Engineer: The target is a thioesterase from Rhodobacterales: MNDIYLSPEMEIKPDWIDLNGHLNMAYYGVLFDTGVDEACKLVGLGWDYTSGGTHTTYSAEFRIRYVRELHLGDRVRASFRLLDVGPKAYHFCQELIHTDGWVAATGEGISLHIDRSGPRVAPYPTEIKARLDERLRADSAHPVPDWVGTPMRIRK

The binder is a nanobody, numbered sequentially, starting as: QVQLVESGGGSVQPGESLRLSCQASGRIFGNLYMAWYRQAPGKQRELVARISGVERADYGDSAWGRFTISRDNTRNTVYLQMTSLNVEDTAVYYCNGRLGYFAAYSGDNNYWGRGTQVTVSS

Here is the predicted structure of the unmutated complex.
């Protein structure tokens, strides 16, 4: 059984820290974004595809839940798993996992495949779609996390 | 929009070093995936080095072991330190920036500088 993808380690840098000594919330986005790029190399949607070609990807939605603060010098990995794949988009989730094993944040989002000439949403090339479908089958062998798809609510 | 401005090019002798700089104007430097490319006369543009928002670097074959890419997010600047230069490194060097996956946009997410000439000759 294939494991859920984990990115290389990422270290929290000094210029990312807010006045409270915590990782600035915007840099959680940088960590998640880097994790997407690393995982997408496996299916041909990484930096090489998006930086020089006729197509790219846009984020339609991304939701971050901040679970536990990160500090200067902390190290994390970003998991990445596909939840669904369509002809022009995919649904995915991520965790930022501290090297001590705890989850610092969760992410859930939708990525769109884009023809730059429009720009407009466009079908994946056949080979990329096949790799996404294969990845989805592997990821679907794991239970969907309980926090995926839950509405935002306050606890009463 | 992001504007990229290269500097630090020039003429040097084989074996010498140069440091190229690329300053990005714009609001979200930390979300940029930055790279250096080069194009010698009569050749295709090729990747020299790239660096992600978390400062992970990758190098093209021609740069391996001799060049170092780095970034300073407080100055919105990416650097290319080039050592042990040879005549085959003569090219126009271009800074490239690509916006991250989560920055939603109308228009292009890929930006190029105008280039800076590096000439290595004895």
């Amino acid at each position: 059984m294939n494991d859920i993808y984990l990115s290389p380690e990422m270290e929290i840098k000094p210029d990312w820290i807010d006045l409270n000594g915590h990782l600035n919330m915007a840099y959680y986005g940088v960590l998640f974004d880097t994790g997407v790029d690393e995982a997408c190399k496996l299916v041909g949607l990484g930096w090489d595809y998006t930086s020089g070609g006729t197509h790219t990807t846009y984020s339609a939605e991304f939701r971050i839940r901040y679970v536990r603060e990160l500090h200067l010098g902390d190290r994390v990995r970003a998991s990445f798993r596909l939840l669904d794949v369509g002809p022009k988009a995919y649904h995915f989730c991520q965790e930022l996992i501290h090297t001590d094993g705890w989850v610092a944040a969760t992410g859930e989002g939708i990525s769109l495949h884009i023809d730059r000439s429009g720009p407009r949403v466009a079908p994946y090339p056949t080979e990329i779609k096949a790799r996404l479908d294969e990845r989805l089958r592997a990821d679907s062998a794991h239970p969907v996390p309980d926090w995926v798809g839950t509405p935002m609510r306050i606890r009463k | 929009q992001v504007q990229l401005v290269e500097s630090g090019g020039g003429s040097v002798q084989p074996g010498e070093s140069l440091r190229l700089s690329c300053q990005a104007s714009g609001r979200i430097f930390g979300n940029l995936y930055m790279a250096w490319y080069r194009q010698a006369p009569g050749k295709q543009r090729e990747l020299v080095a790239r660096i992600s928002g978390v400062e992970r670097a990758d190098y093209g074959d021609s740069a391996w072991g001799r060049f170092t890419i780095s970034r300073d997010n407080t100055r919105n600047t990416v650097y290319l330190q080039m050592t042990s230069l040879n005549v085959e490194d003569t090219a126009v060097y271009y800074c490239n920036g690509r916006l991250g996956y989560f920055a939603a946009y109308s228009g292009d997410n890929n930006y190029w500088g105008r280039g800076t000439q590096v000439t290595v000759s004895s």

How does it sit?

Analyst: All structures and binding changes here are a model's predictions, not observations. Binder Tyr33 in CDR1, with Tyr101 and Phe102 in CDR3, gathers around the target helix carrying Asp33, Val36 and Asp37. CDR2 reaches target Met10, Trp16 and Trp47, while the later part of CDR3 hydrogen-bonds to the target strand around Tyr58.

Engineer: What does Tyr33 to Arg do?

Analyst: It is predicted to impair binding, and its placement is uncertain. The tyrosine hydrogen-bonds to target Asp33 and rests against Asp37 and Trp47. Arginine's charge might suit those acids, but probably cannot replace the ring's fit.

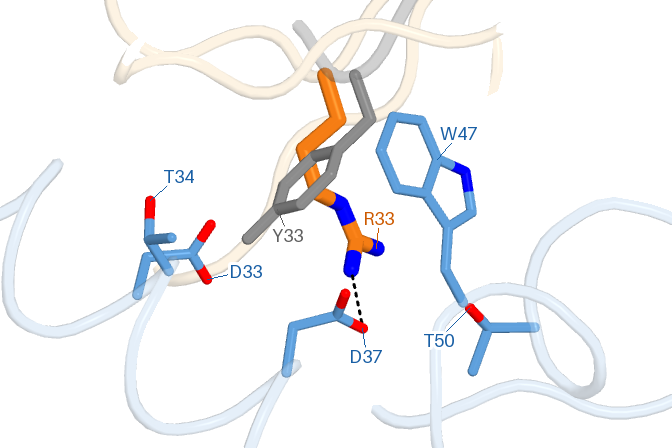
Tyr33 to Arg near target Asp33, Asp37 and Trp47, with the old side chain gray, the new one orange and target residues blue. In every panel, a dashed line is a polar contact in that particular model; the text counts only contacts that most of the models share.

Engineer: And Ser52 to Pro, in CDR2?

Analyst: The modelled interface deteriorates sharply, with no reliable docking. Serine only grazes target Thr34, so lost contact explains little. Proline's rigid backbone may distort the loop.

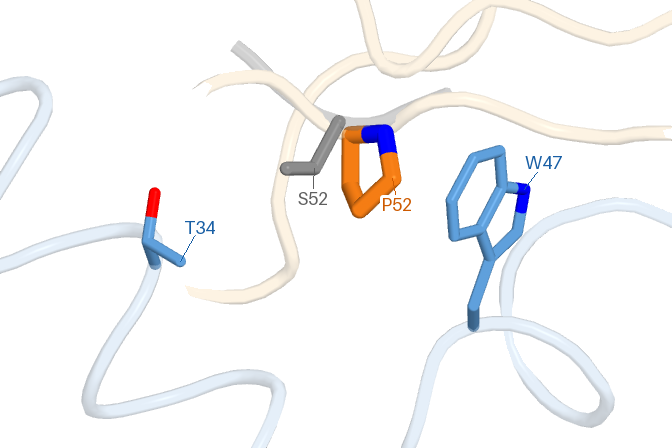
Ser52 to Pro, overlaid on the earlier pose, near target Thr34 and Trp47.

Engineer: Tyr33 to Val, Ile51 to Val and Arg98 to Tyr together?

Analyst: That variant comes out far behind in the prediction and cannot be placed confidently. It removes Tyr33's hydrogen bonding and CDR3 Arg98's salt bridge to target Asp37, while Ile51 only brushes target Trp47. No single change can be blamed.

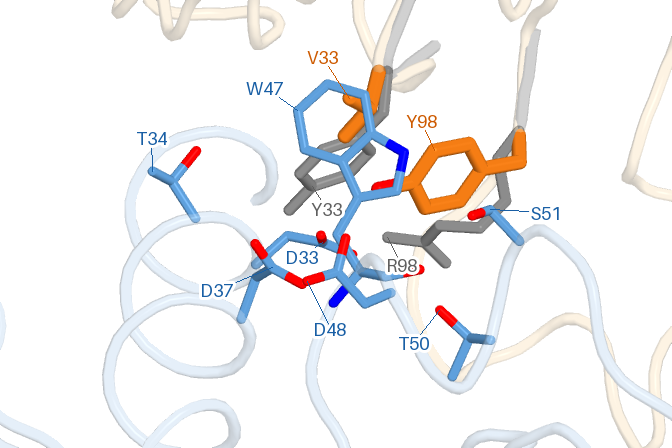
Arg98 to Tyr and Tyr33 to Val, overlaid on the earlier pose, near target Asp33, Asp37 and Trp47.

Engineer: What about Gly53 to Ile, Gly100 to Phe and Tyr105 to Glu?

Analyst: They are predicted to impair binding severely, leaving the pose unresolved. All three original residues touch the target lightly: Gly53 at Trp16 and Val30, Gly100 at Asp33, Tyr105 at Tyr58. The glycine sites may lack room for bulk.

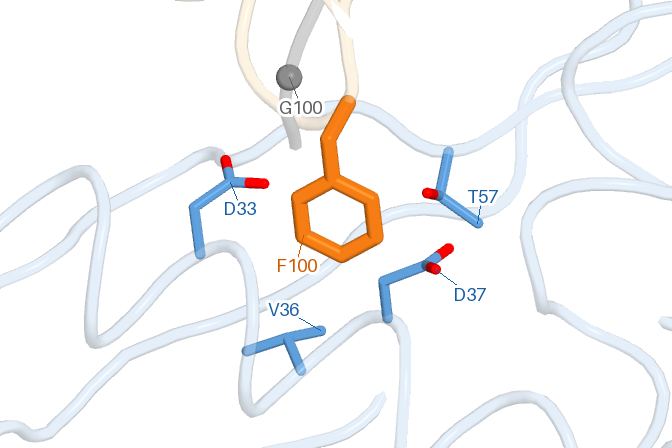
Gly100 to Phe, overlaid on the earlier pose, near target Asp33, Val36 and Asp37.

Engineer: Suppose we combine Arg56 to Gly, Phe102 to Val and Tyr105 to Ile.

Analyst: The prediction puts that far behind, without a trustworthy pose. Arg56 gives up its salt bridge to target Glu38, and valine may be too short for Phe102's hydrophobic site among target Phe32, Val36, Phe62 and Phe92. Their effects cannot be separated.

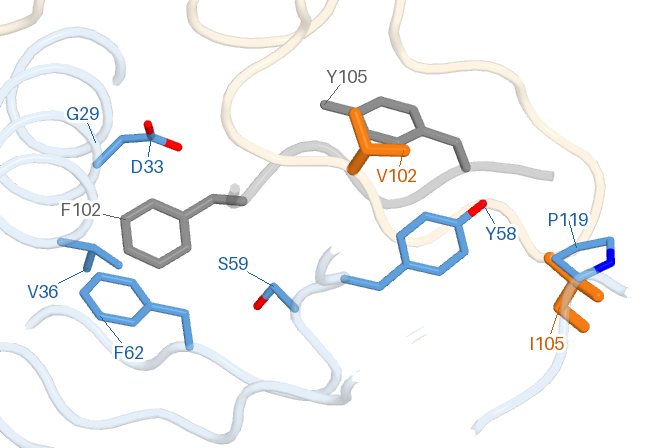
Phe102 to Val and Tyr105 to Ile, overlaid on the earlier pose, near target Val36, Tyr58 and Phe62.

Engineer: Tyr33 to His, Ser52 to Thr and Gly100 to Lys?

Analyst: The modelled interface deteriorates greatly, and the docking is doubtful. Histidine has less reach than tyrosine, while the other changes add bulk beside target Thr34 and Asp33. Any of them could contribute.

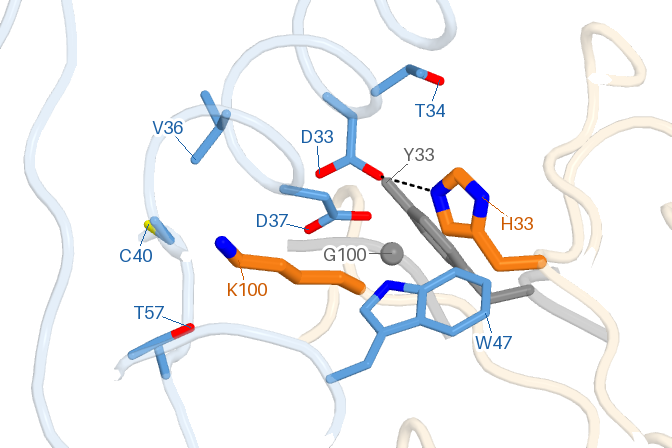
Tyr33 to His and Gly100 to Lys near target Asp33, Thr34 and Asp37.

Engineer: How does Glu55 to Gly fare, in CDR2?

Analyst: It is predicted to impair binding heavily, with no convincing placement. Glu55 lies near target Asp15, so removing that like charge might seem helpful. The contacts don't explain the result, though glycine may loosen the loop.

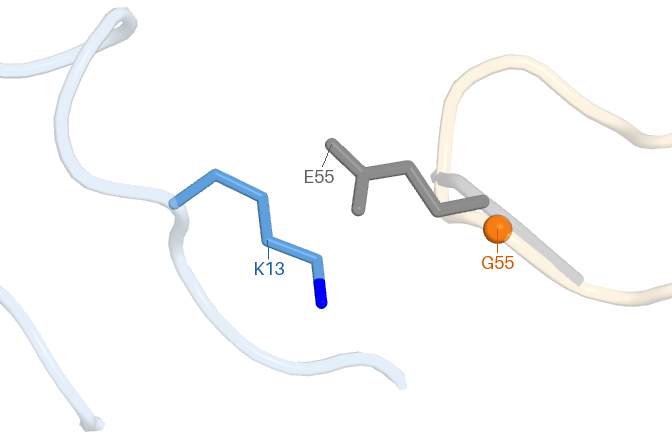
Glu55 to Gly near target Lys13.

Engineer: Tyr33 to Ser, Arg56 to Trp and Asp108 to Ser?

Analyst: This comes out behind in the prediction. Tryptophan spreads over target Pro8, Met10, Thr34 and Glu38, but neither serine keeps a steady contact. The salt bridges to target Glu38 and Arg116 disappear, as does binder Tyr101's hold on Asp37. The new packing apparently cannot compensate.

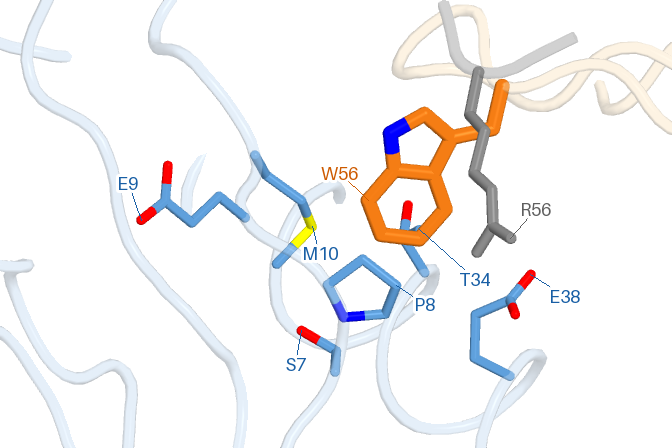
Arg56 to Trp near target Pro8, Met10, Thr34 and Glu38.

Engineer: What happens with Phe102 to Leu?

Analyst: The modelled interface improves, making this the best design so far. Leucine loses target Phe92 but keeps the packing on Phe32, Asp33, Val36 and Phe62, and the backbone hydrogen bond to Asp33. Binder Ala104 takes over from Tyr101 in pairing with target Ser59's backbone. The smaller hydrophobic side chain may let CDR3 settle more comfortably.

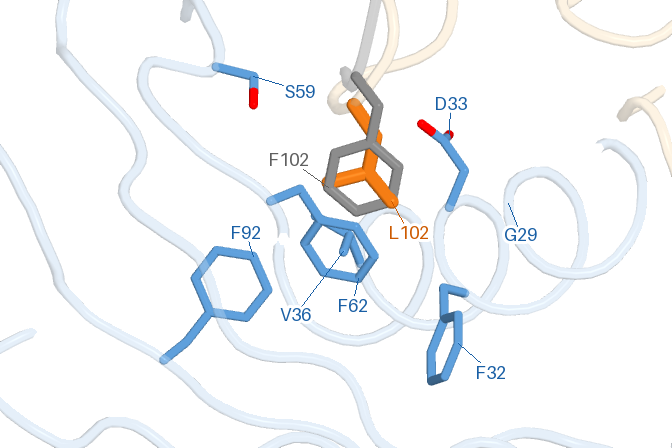
Phe102 to Leu near target Phe32, Val36, Phe62 and Phe92.

Engineer: With Leu102 in place, what about Arg56 to Tyr?

Analyst: It falls far behind in the prediction, and its pose is uncertain. A neutral ring cannot reproduce arginine's salt bridge to target Glu38, which may account for part of that.

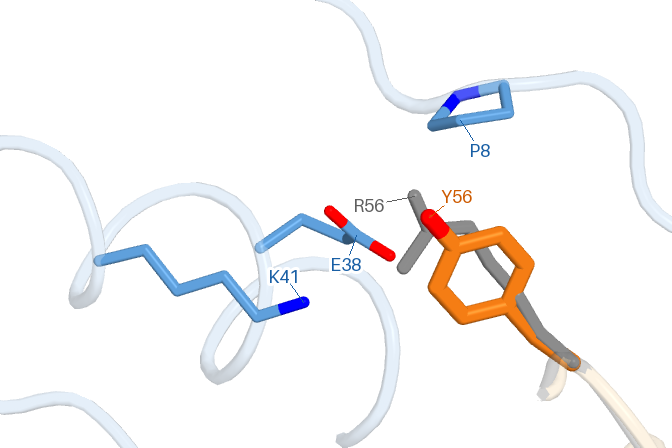
Arg56 to Tyr, overlaid on the earlier pose, near target Pro8, Glu38 and Lys41.

Engineer: Asp58 to Glu, Tyr101 to Arg and Tyr105 to Ile?

Analyst: Together they are predicted to improve binding greatly, and the best design so far now carries all three plus Leu102. Where tyrosine hydrogen-bonds to target Asp37, Arg101 forms a salt bridge, still packing on Val36 and Cys40. Binder Glu58 preserves the bridge to target Lys41, although it nears the like-charged Glu38. Ile105, like the tyrosine, only skims target Tyr58 and Ser59. The new charge pair is a plausible cause, but no variant isolates it.

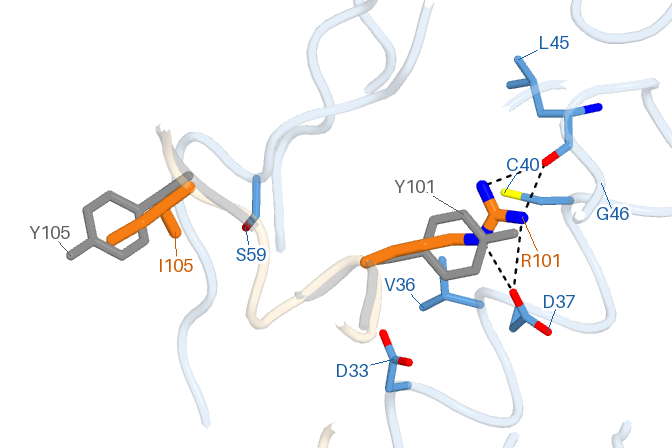
Tyr101 to Arg and Tyr105 to Ile near target Val36, Asp37, Cys40 and Ser59.

Engineer: From there, Leu102 to Gly?

Analyst: The modelled interface deteriorates markedly. Leucine's packing on target Phe32, Val36 and Phe62 vanishes, and glycine merely grazes Ser59. Binder Gly107 and Asn109 also lose hydrogen bonds to the target strand, suggesting that filling the hydrophobic site steadies the rest of CDR3.

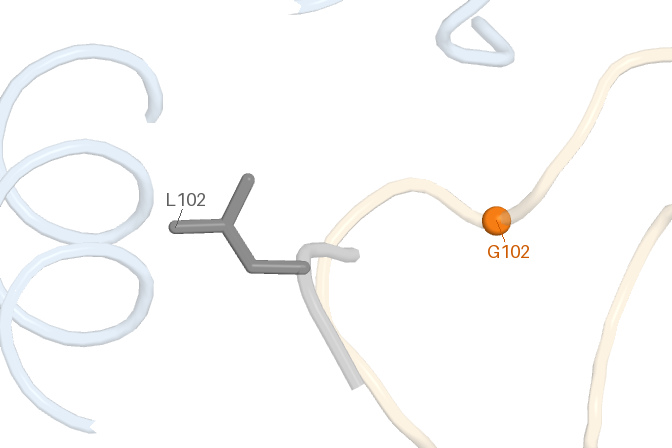
Leu102 to Gly, with the earlier binder overlaid on the new pose.

Engineer: Ile28 to Tyr, Tyr33 to Ser and Arg101 to Asn?

Analyst: That combination is predicted to impair binding. Asn101 makes several hydrogen bonds but lacks arginine's packing and salt bridge to target Asp37. Ser33 retains only the contact with target Trp47, and binder position 28 has no lasting contact either way. Hydrogen bonds gained elsewhere seem insufficient to cover the losses.

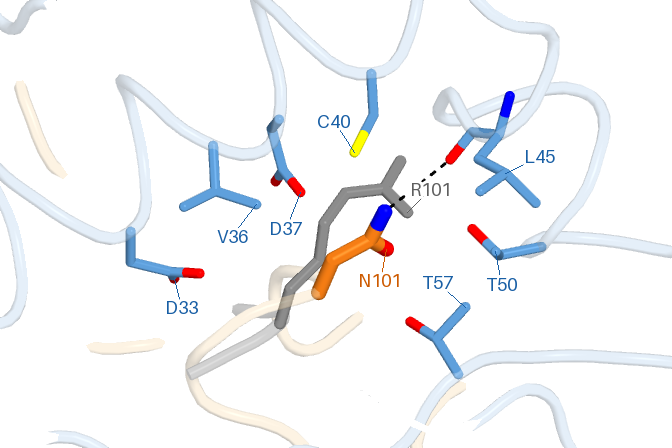
Arg101 to Asn near target Asp33, Val36, Asp37 and Leu45.

Engineer: Arg50 to Phe, Gly107 to Phe and Asn109 to Gln?

Analyst: They come out far behind in the prediction. Phe50 lies against target Trp47 as arginine does, and Phe107 keeps its backbone bond while adding packing on target Tyr58 and Pro119. Gln109 also leans on Tyr58, but loses asparagine's hydrogen bonds to target Thr56 and Arg116. Those may matter more than the added packing, though the changes are not tested separately.

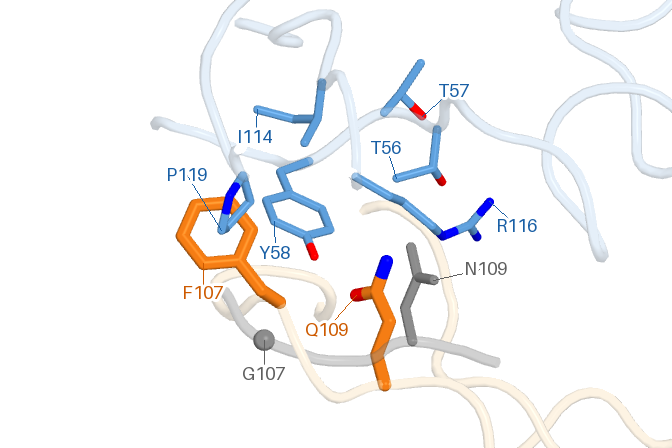
Asn109 to Gln and Gly107 to Phe near target Thr56, Tyr58, Arg116 and Pro119.

Engineer: What does Val54 to Glu do, in CDR2?

Analyst: It is predicted to impair binding substantially. Glutamate touches the same target residues as valine, Met10, Trp16 and Thr34, and binder Asp108 even regains its bridge to Arg116. The likely cost is placing a charge against a largely nonpolar patch.

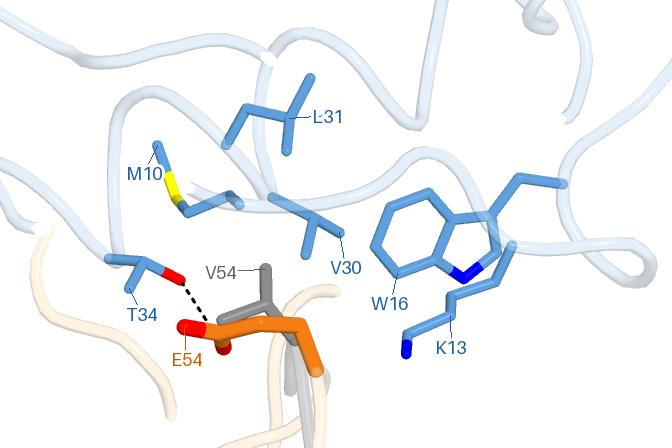
Val54 to Glu near target Met10, Trp16 and Thr34.

Engineer: And Tyr33 to Glu?

Analyst: The modelled interface deteriorates steeply. Glutamate still contacts target Asp37 and Trp47, but loses the hydrogen bonds to Asp33 and sets a negative charge beside Asp37. Binder Arg101 stops packing on Asp37 too. Repulsion probably compounds the loss of the ring.

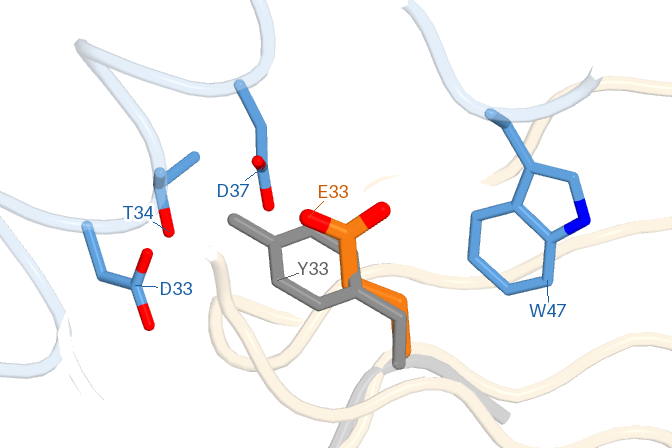
Tyr33 to Glu near target Asp33, Asp37 and Trp47.

Engineer: How about Gly100 to Arg?

Analyst: It lands far behind in the prediction, with no dependable pose. Glycine just touches target Asp33, so a positive charge looks attractive. Yet every variant enlarging this position fares poorly, suggesting tight space or a loop shape that needs glycine.

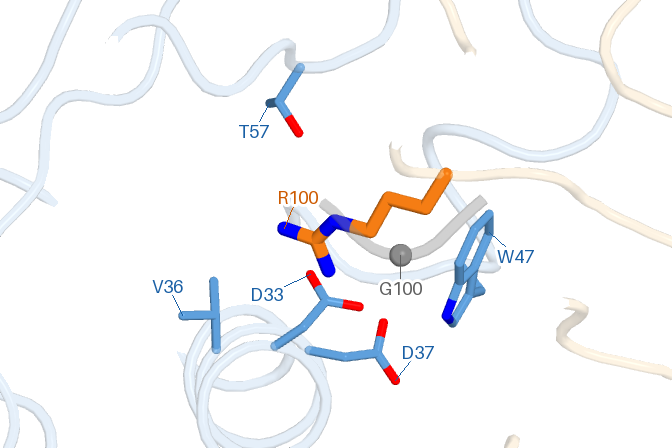
Gly100 to Arg near target Asp33, Val36 and Asp37.

Engineer: Which design is best overall?

Analyst: The one carrying Asp58 to Glu, Tyr101 to Arg, Phe102 to Leu and Tyr105 to Ile: QVQLVESGGGSVQPGESLRLSCQASGRIFGNLYMAWYRQAPGKQRELVARISGVERAEYGDSAWGRFTISRDNTRNTVYLQMTSLNVEDTAVYYCNGRLGRLAAISGDNNYWGRGTQVTVSS

It comes out far ahead of the start in the prediction, although its modelled interface is only moderately certain.

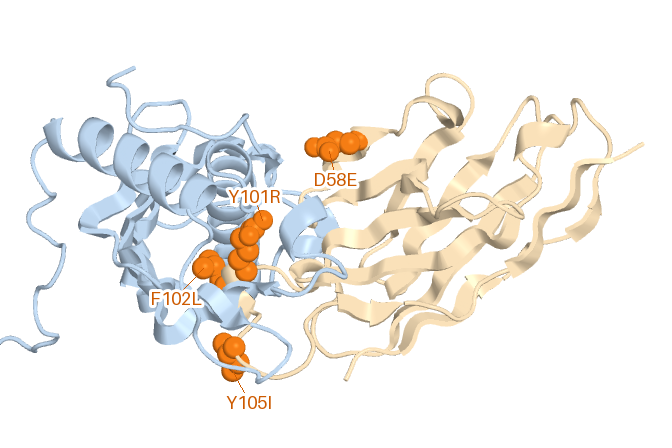
The final complex, with the target pale blue, the binder pale orange and side chains that differ from the start as orange spheres.

Engineer: What does this target want from a binder?

Analyst: The predictions favor a close fit around the target's acidic Asp33 and Asp37. On the binder, that means tyrosine at 33 for packing and hydrogen bonds, and arginines at 98 and 101 for salt bridges, though neither arginine is tested alone. Hydrophobic side chains suit the flanking patches: leucine at 102 against target Phe32, Val36 and Phe62, and valine at 54 against Met10 and Trp16. The favored design also pairs an acid at binder 58 with target Lys41, and holds the target strand through Ala104, Gly107 and Asn109.

The predictions argue against acids at binder 33 or 54, glycine at 55 or 102, proline at 52, tyrosine at 56 and bulk at 100. Even residues that hardly touch the target can matter, and extra contacts alone do not ensure better predicted binding.